Interviewer: What is the target, and where does the binder sit?

Designer: It is a bacterial lipoyl-binding domain-containing protein, possibly just one domain of it. An antibody Fv sits across a patch of its strands and loops. Every structure and binding effect here is computed, and however believable, none is measured.

Interviewer: We number each chain sequentially. The target is: MATEVLLPKLGFSMVEGELAEWLVADGATVEAGAPLFTMESDKSTNEIESPASGTLRILINAGETHPVGTVLGVIG

The starting antibody is: VH: EVQLVQSGAEVKKPGASVKVSCKASGYTFTSSAFYWVRQAPGQGLEWIGEIAPADGTANFNEKFKSRATLTVDTSTSTAYLELSSLRSEDTAVYYCARGVSEGYWGQGTLVTVSS VL: DIQMTQSPSSLSASVGDRVTITCKASQNIGKVLAWFQQKPGKAPKGLIRSVSILNSGVPSRFSGSGSGTDFTLTISSLQPEDFATYYCQQAYGLPITFGQGTKVEIK

The two are predicted to dock like this:
């Protein structure tokens, strides 16, 4: 079973956020709960944890803003 | 600019091995996985496997797992696919690609297997 | 393995036509669906990732939609350079698999 990595909603009225940096390289393994990527919204930088353990497949590279719910990658 | 340059065409006999290289430039080599895909003449695309330069993690299509080896050389920014025990149905163009859905593919390497 | 089935296998169209290609997955793949374009003798070129996100340099006449098992690539106004074979790809599960291709030919 694979797990989609979504751009999360971090605030009540948030509709988009910037994927600032992946903390795990494309194709590398990651453990659930480990730091996965950083996200910027409204002058805040947030570290987002991996939702699952497995191999990361990056679909969206860092550096751009995307709507909440965008599928950024897959773990599995 | 991102470029993936593959080694030249190969002609092999059944039972031999082939090693295709894919030299990357224009980006940080360890930031993306390499994907290997082949296309037999007149046919569609078939995923062979993937390898991450960052930690060496590799995943294979089970069809190829016993015959395929994926490696990387970070000092030369080059990825390699080796396919052994070749048969005529392995005749195909072999592609490397950076990332799973990006538009950065090598030019392809024709491998012809004939007796 | 997750099978990807495209419709139609081929089509003929004129410049300016709206073209729609569909792709069905044999199981739910969420939104982990990409589209590729391939011209004869060339490597495939990525068009769309995550169902609907255009890759850099891809004209806005290309669009994608769908979720789960049913997906669509649309070319709103076909141009001469769009005559090619199109493939969908799922990367939700391993092995990564492609549709069989849809050849778009000039009428």
């Amino acid at each position: 079973m694979a797990t989609e990595v979504l751009l999360p909603k971090l605030g009540f009225s948030m509709v988009e956020g910037e994927l600032a940096e992946w903390l795990v390289a494309d194709g590398a393994t990651v453990e659930a709960g480990a730091p996965l990527f950083t996200m910027e919204s409204d002058k805040s930088t947030n570290e987002i944890e991996s939702p699952a353990s497995g191999t990361l497949r990056i679909l969206i590279n860092a550096g751009e803003t995307h709507p909440v719910g965008t599928v950024l990658g897959v773990i599995g | 600019e991102v470029q993936l340059v593959q080694s030249g065409a190969e002609v092999k006999k059944p039972g031999a091995s082939v090693k295709v290289s894919c030299k990357a430039s224009g980006y940080t080599f360890t930031s993306s996985a390499f994907y290997w895909v082949r296309q037999a003449p007149g046919q569609g695309l078939e995923w062979i496997g993937e390898i991450a330069p960052a930690d060496g993690t590799a995943n294979f299509n089970e069809k190829f797992k016993s015959r395929a080896t994926l490696t990387v050389d970070t000092s030369t920014s080059t990825a390699y696919l080796e396919l052994s025990s070749l048969r005529s149905e392995d005749t195909a163009v072999y592609y490397c690609a950076r990332g799973v859905s990006e538009g950065y593919w090598g030019q392809g390497t024709l491998v012809t297997v004939s007796s | 393995d997750i099978q990807m089935t495209q419709s139609p296998s081929s089509l003929s169209a004129s410049v300016g036509d709206r073209v729609t290609i569909t792709c069905k997955a044999s199981q739910n793949i969420g939104k982990v669906l990409a589209w590729f374009q391939q011209k004869p003798g060339k490597a495939p070129k990525g068009l769309i990732r995550s169902v609907s996100i255009l890759n850099s340099g891809v004209p806005s006449r290309f669009s994608g939609s769908g979720s789960g098992t049913d997906f669509t690539l649309t070319i709103s106004s076909l141009q001469p350079e769009d005559f090619a074979t199109y493939y969908c790809q799922q990367a939700y599960g391993l092995p990564i698999t492609f549709g069989q291709g849809t050849k778009v030919e000039i009428k």

What does light-chain R49S/Y92V do?

Designer: Framework R49 hydrogen-bonds to the target's L59 backbone and rests on I60. Y92, in CDR-L3, bonds to target A2 and R57. The mutant ranks higher and becomes the parent sequence. Both smaller residues hardly reach the target, but heavy-chain E50 gains a salt bridge to target R57, so the benefit may come from the interface resettling.

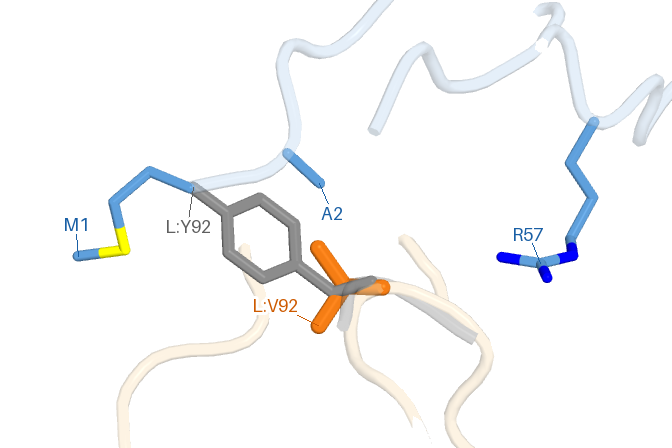
Light-chain Y92V near target M1, A2 and R57, with the old side chain gray, the new orange and the target blue. These views use one predicted model apiece and draw its polar contacts as dashes; the discussion ignores those that don't recur across predictions.

Interviewer: And heavy-chain D55Y with light-chain I29Y?

Designer: D55, in CDR-H2, only grazes target A28, as CDR-L1's I29 does target E4. This ranks far lower. No reliable pose emerges, so contacts cannot explain why.

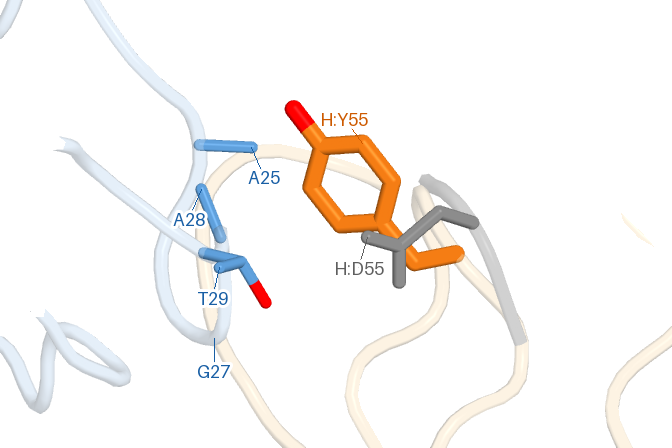
Heavy-chain D55Y near target A25, G27, A28 and T29.

Interviewer: What about light-chain I53L/I96L?

Designer: I53, in CDR-L2, lies against target I60 and T70, and I96, in CDR-L3, against target R57. The mutant is predicted to bind worse. L53 keeps only I60, and L96 scarcely reaches R57. Leucine matches isoleucine in size but branches farther out, which probably spoils the fit.

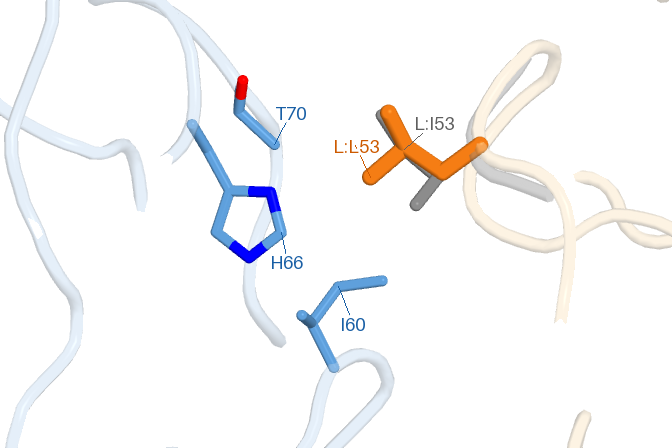
Light-chain I53L near target I60, H66 and T70.

Interviewer: How about heavy-chain E102I with light-chain V92I?

Designer: E102, in CDR-H3, hydrogen-bonds to target N61, while V92 just brushes target A2. This pair is superior by the score and joins light-chain R49S in the parent sequence. I102 packs against N61. I92 covers target M1 and A2 and pairs backbone to backbone with A2, as heavy-chain A33 now does with target D26. A snugger fit at the target's N-terminus plausibly helps, though neither mutation is tested alone.

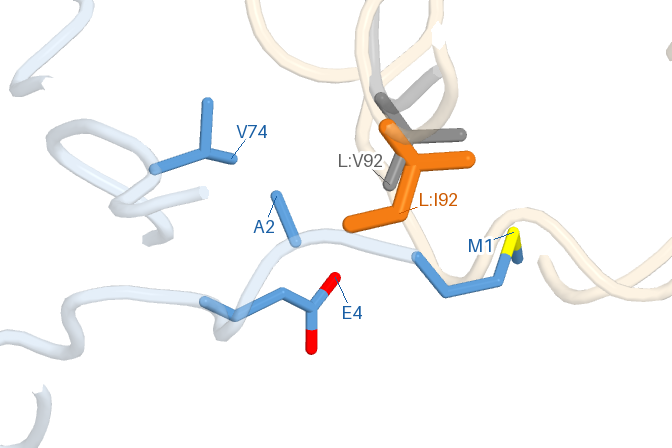
Light-chain V92I near target M1, A2, E4 and V74.

Interviewer: And heavy-chain T57S/I102V?

Designer: T57, in CDR-H2, rests on target T29, and I102 on target N61. The mutant ranks lower. Each side chain loses a methyl group and now only skims the target, and heavy-chain D55 loses its bond to the T29 backbone. Looser packing is the likely cost.

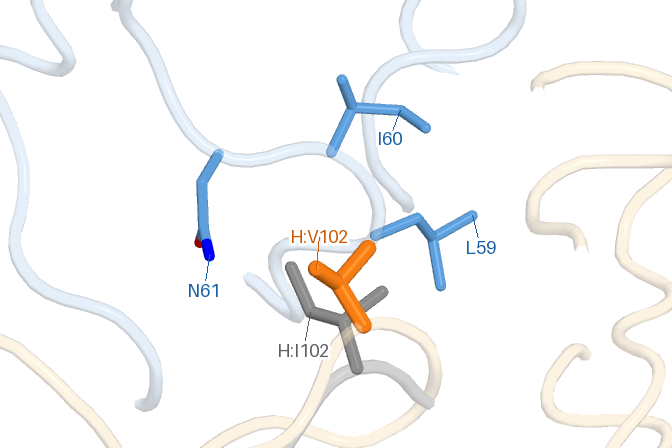
Heavy-chain I102V near target L59, I60 and N61.

Interviewer: What happens with heavy-chain D55N and light-chain S50G?

Designer: In this parent sequence, D55 touches target A28 and hydrogen-bonds to T29's backbone and side chain. S50, in CDR-L2, bonds to the target's V71 backbone. Predicted binding is much worse, and neither replacement holds a steady contact. Asparagine trades a charged acceptor for a neutral amide and glycine has no hydroxyl, so either could weaken a polar anchor.

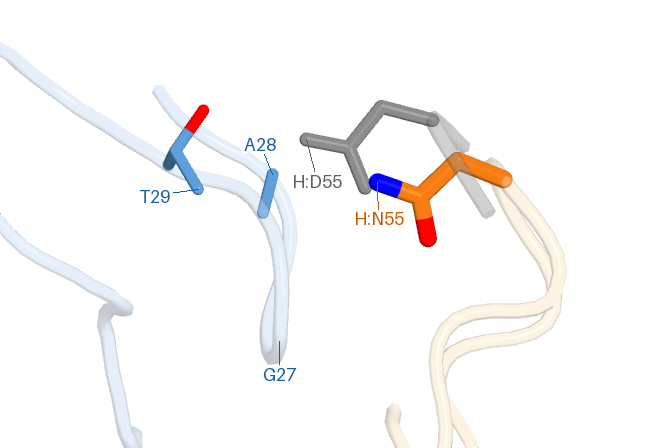
Heavy-chain D55N near target G27, A28 and T29.

Interviewer: And heavy-chain I102N with light-chain I92Y?

Designer: I102 meets target N61, and I92 target M1 and A2. The mutant ranks about level, so the parent sequence stays. N102 hydrogen-bonds to N61 and the target's L59 backbone, while Y92 holds A2 but loses M1. A gain at one position may offset a loss at the other.

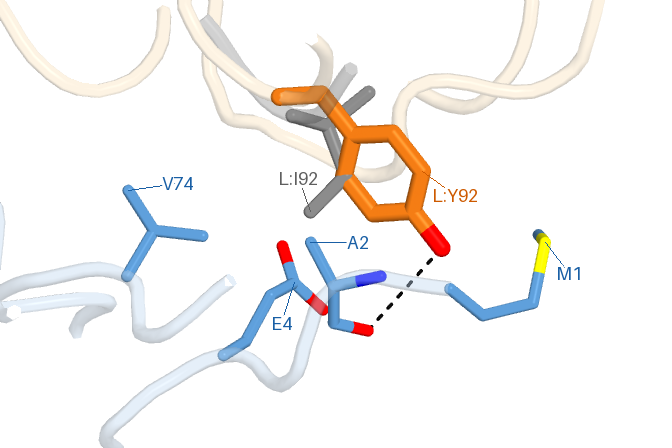
Light-chain I92Y near target M1, A2, E4 and V74.

Interviewer: What does heavy-chain S32D/E50M do?

Designer: S32, in CDR-H1, hydrogen-bonds to target D26, and E50, in CDR-H2, forms the salt bridge with target R57. The result is greatly inferior by the score. There is no trustworthy pose to read, but aspartate could repel D26, and methionine cannot pair with arginine's charge.

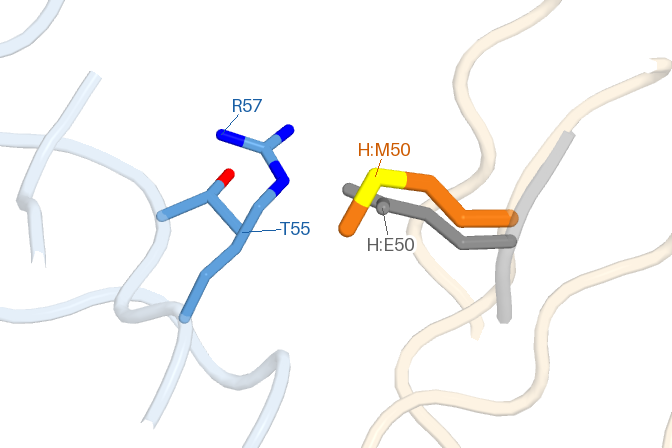
Heavy-chain E50M, laid onto the earlier pose, near target T55 and R57.

Interviewer: How about light-chain G93R/L94P?

Designer: In CDR-L3, G93 grazes target M1 and L94 leans on target R57. This ranks lower. R93 only brushes target A2, P94 makes no lasting contact, and light-chain I92 loses M1. Removing a flexible glycine and adding a rigid proline may reshape the loop.

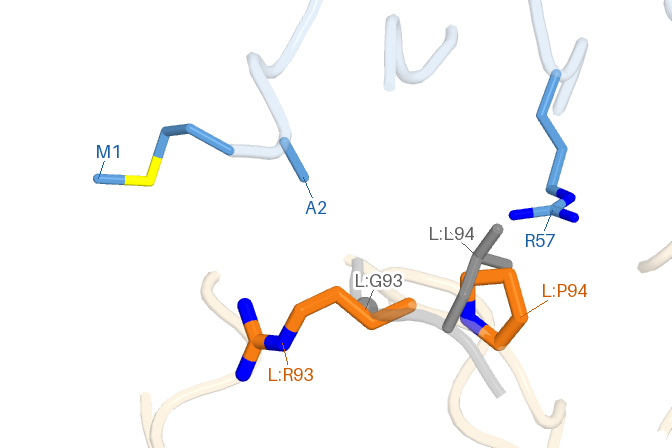
Light-chain G93R/L94P near target M1, A2 and R57.

Interviewer: And heavy-chain D55Y with light-chain S49R?

Designer: D55 holds target A28 and T29, whereas S49 hardly meets target L59 and I60. The mutant is predicted to bind far worse. The pose shifts: Y55 lies over target A25, G27 and A28 without the T29 bonds, and R49 bonds to target H66. Heavy-chain S32 and A33 lose hydrogen bonds to target D26, suggesting that the added bulk displaces useful contacts.

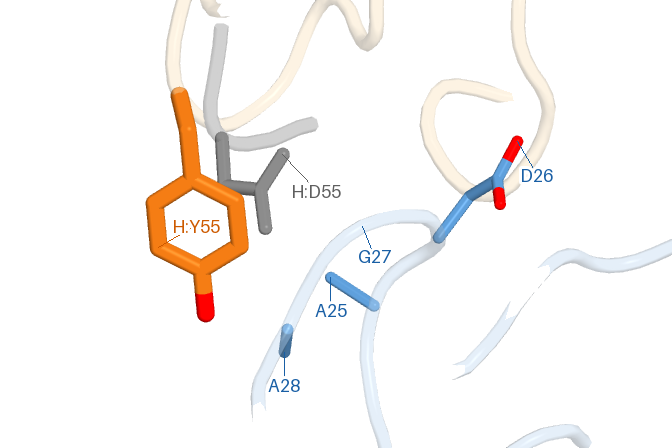
Heavy-chain D55Y near target A25, D26, G27 and A28, with the old binder laid onto the new pose.

Interviewer: What about heavy-chain N59M with light-chain V32P?

Designer: N59, in CDR-H2, hydrogen-bonds to target T55, and V32, in CDR-L1, sits against target E4 and V74. This ranks much lower. M59 rests on target R57 instead, and P32 exchanges V74 for target V71. The lost hydrogen bond or proline's constraint on the loop could be responsible.

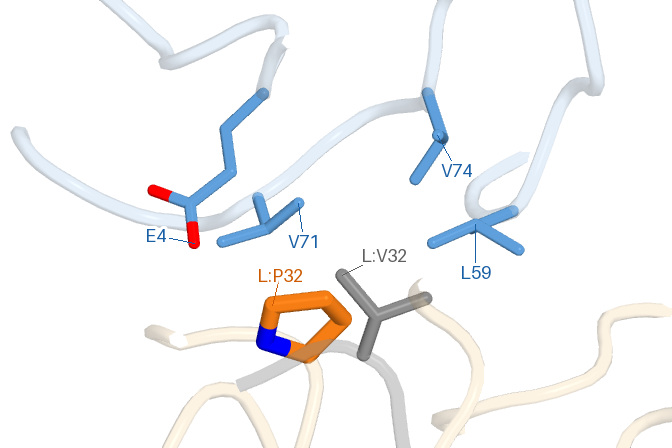
Light-chain V32P near target E4, L59, V71 and V74.

Interviewer: And heavy-chain S31H/Y35K?

Designer: Both lie in CDR-H1. S31 shares a backbone hydrogen bond with target D26, and Y35 skims target D26 and R57. By the score, the mutant is far inferior. K35 gains a salt bridge to D26, but H31 loses the backbone bond. The new charge pair apparently cannot compensate, perhaps because lysine also brings positive charge near R57.

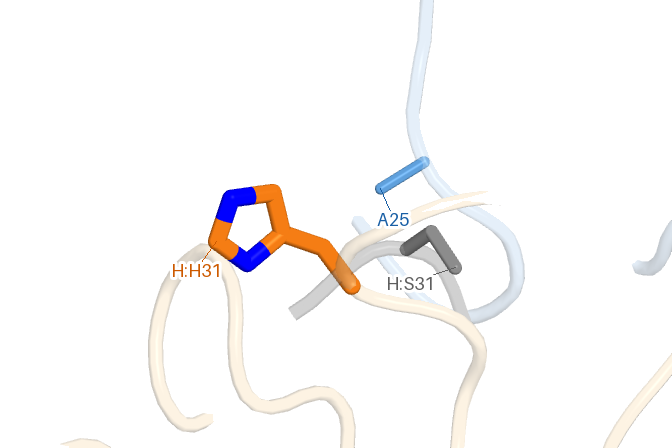
Heavy-chain S31H near target A25.

Interviewer: What happens with heavy-chain S32T and light-chain I92L?

Designer: S32 bonds to target D26, while I92 covers target M1 and bonds to A2's backbone. Predicted binding is much worse. T32 only grazes D26, and L92 touches target A2 and V74 without M1 or the backbone bond. Both mutations are conservative, so exact shape seems to matter at one position or both.

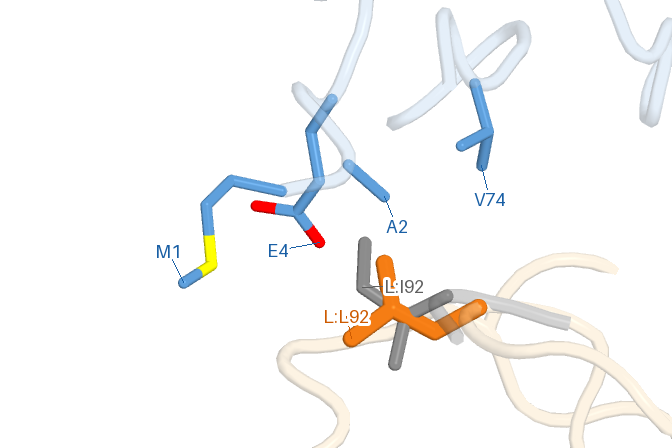
Light-chain I92L near target M1, A2, E4 and V74.

Interviewer: How about heavy-chain S32R/Y35E?

Designer: S32 has its bond to target D26, and Y35 lies at the edge of target D26 and R57. The mutant ranks far lower. R32 makes a salt bridge to D26 and bonds to target I58 and N61, but E35 finds no stable partner, and heavy-chain A33 loses its backbone pairing with D26. Accommodating the arginine or leaving a charge unpaired may cost more than the new bonds repay.

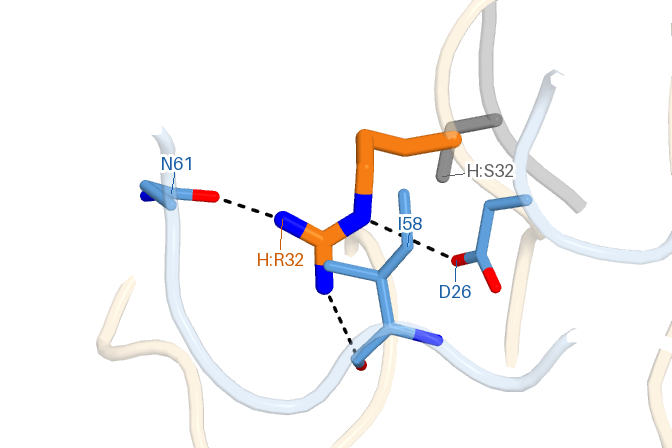
Heavy-chain S32R near target D26, I58 and N61.

Interviewer: And heavy-chain D55F with light-chain S49T?

Designer: D55 touches target A28 and bonds to T29, and S49 scarcely reaches target L59 and I60. This is predicted to bind far worse. F55 spreads over target A25, G27 and A28, T49 remains marginal, and heavy-chain S32 and A33 lose bonds to target D26. Ring packing seems a poor substitute for aspartate's hydrogen bonds.

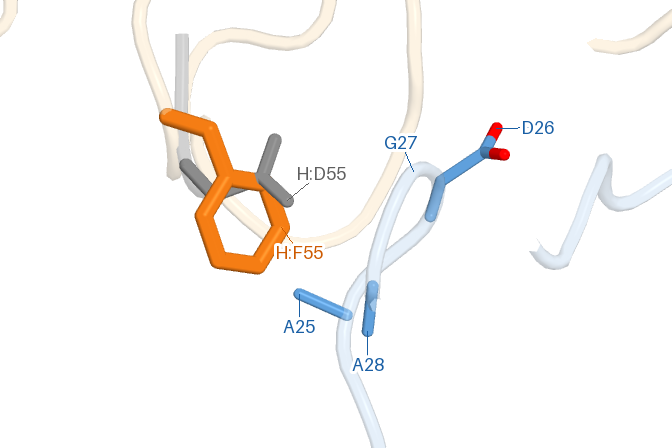
Heavy-chain D55F near target A25, D26, G27 and A28, with the old binder laid onto the new pose.

Interviewer: Which design is best overall?

Designer: The one carrying heavy-chain E102I and light-chain R49S/Y92I. It ranks far higher than the start, and its interface is predicted with confidence. Its sequence is: VH: EVQLVQSGAEVKKPGASVKVSCKASGYTFTSSAFYWVRQAPGQGLEWIGEIAPADGTANFNEKFKSRATLTVDTSTSTAYLELSSLRSEDTAVYYCARGVSIGYWGQGTLVTVSS VL: DIQMTQSPSSLSASVGDRVTITCKASQNIGKVLAWFQQKPGKAPKGLISSVSILNSGVPSRFSGSGSGTDFTLTISSLQPEDFATYYCQQAIGLPITFGQGTKVEIK

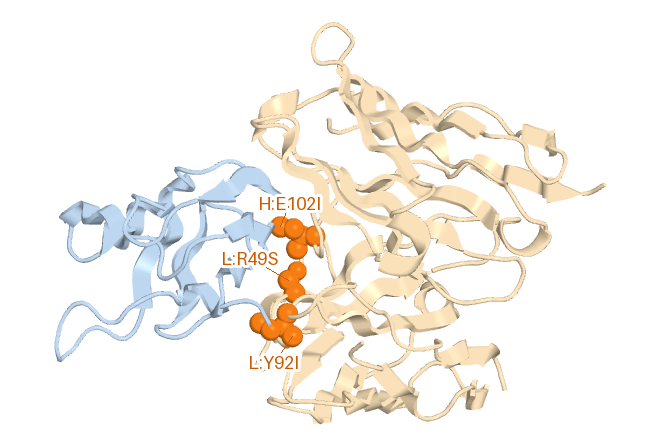
The final complex, with the target pale blue, the binder pale orange and side chains that differ from the start as orange spheres.

Interviewer: What does this target want from a binder?

Designer: Mutations come in pairs here, so individual preferences are inferences. On the heavy chain, the predictions favor precise polar contacts: a small S32 and the neighboring backbone at target D26, acidic E50 at target R57, D55 at target T29, and N59 at target T55. Heavy-chain 102 appears to accept either isoleucine's packing or asparagine's hydrogen bonds at target N61.

On the light chain, they favor fitted aliphatic side chains: I92 at target M1 and A2, L94 at target R57, V32 at target E4 and V74, and I53 at target I60 and T70. Serine suits light-chain 49 and 50, the latter bonding to the target's V71 backbone.

They disfavor aromatic rings at heavy-chain 55, new charges in CDR-H1, prolines at light-chain 32 or 94, and new contacts that come at the expense of the hydrogen bonds to target D26 and T29.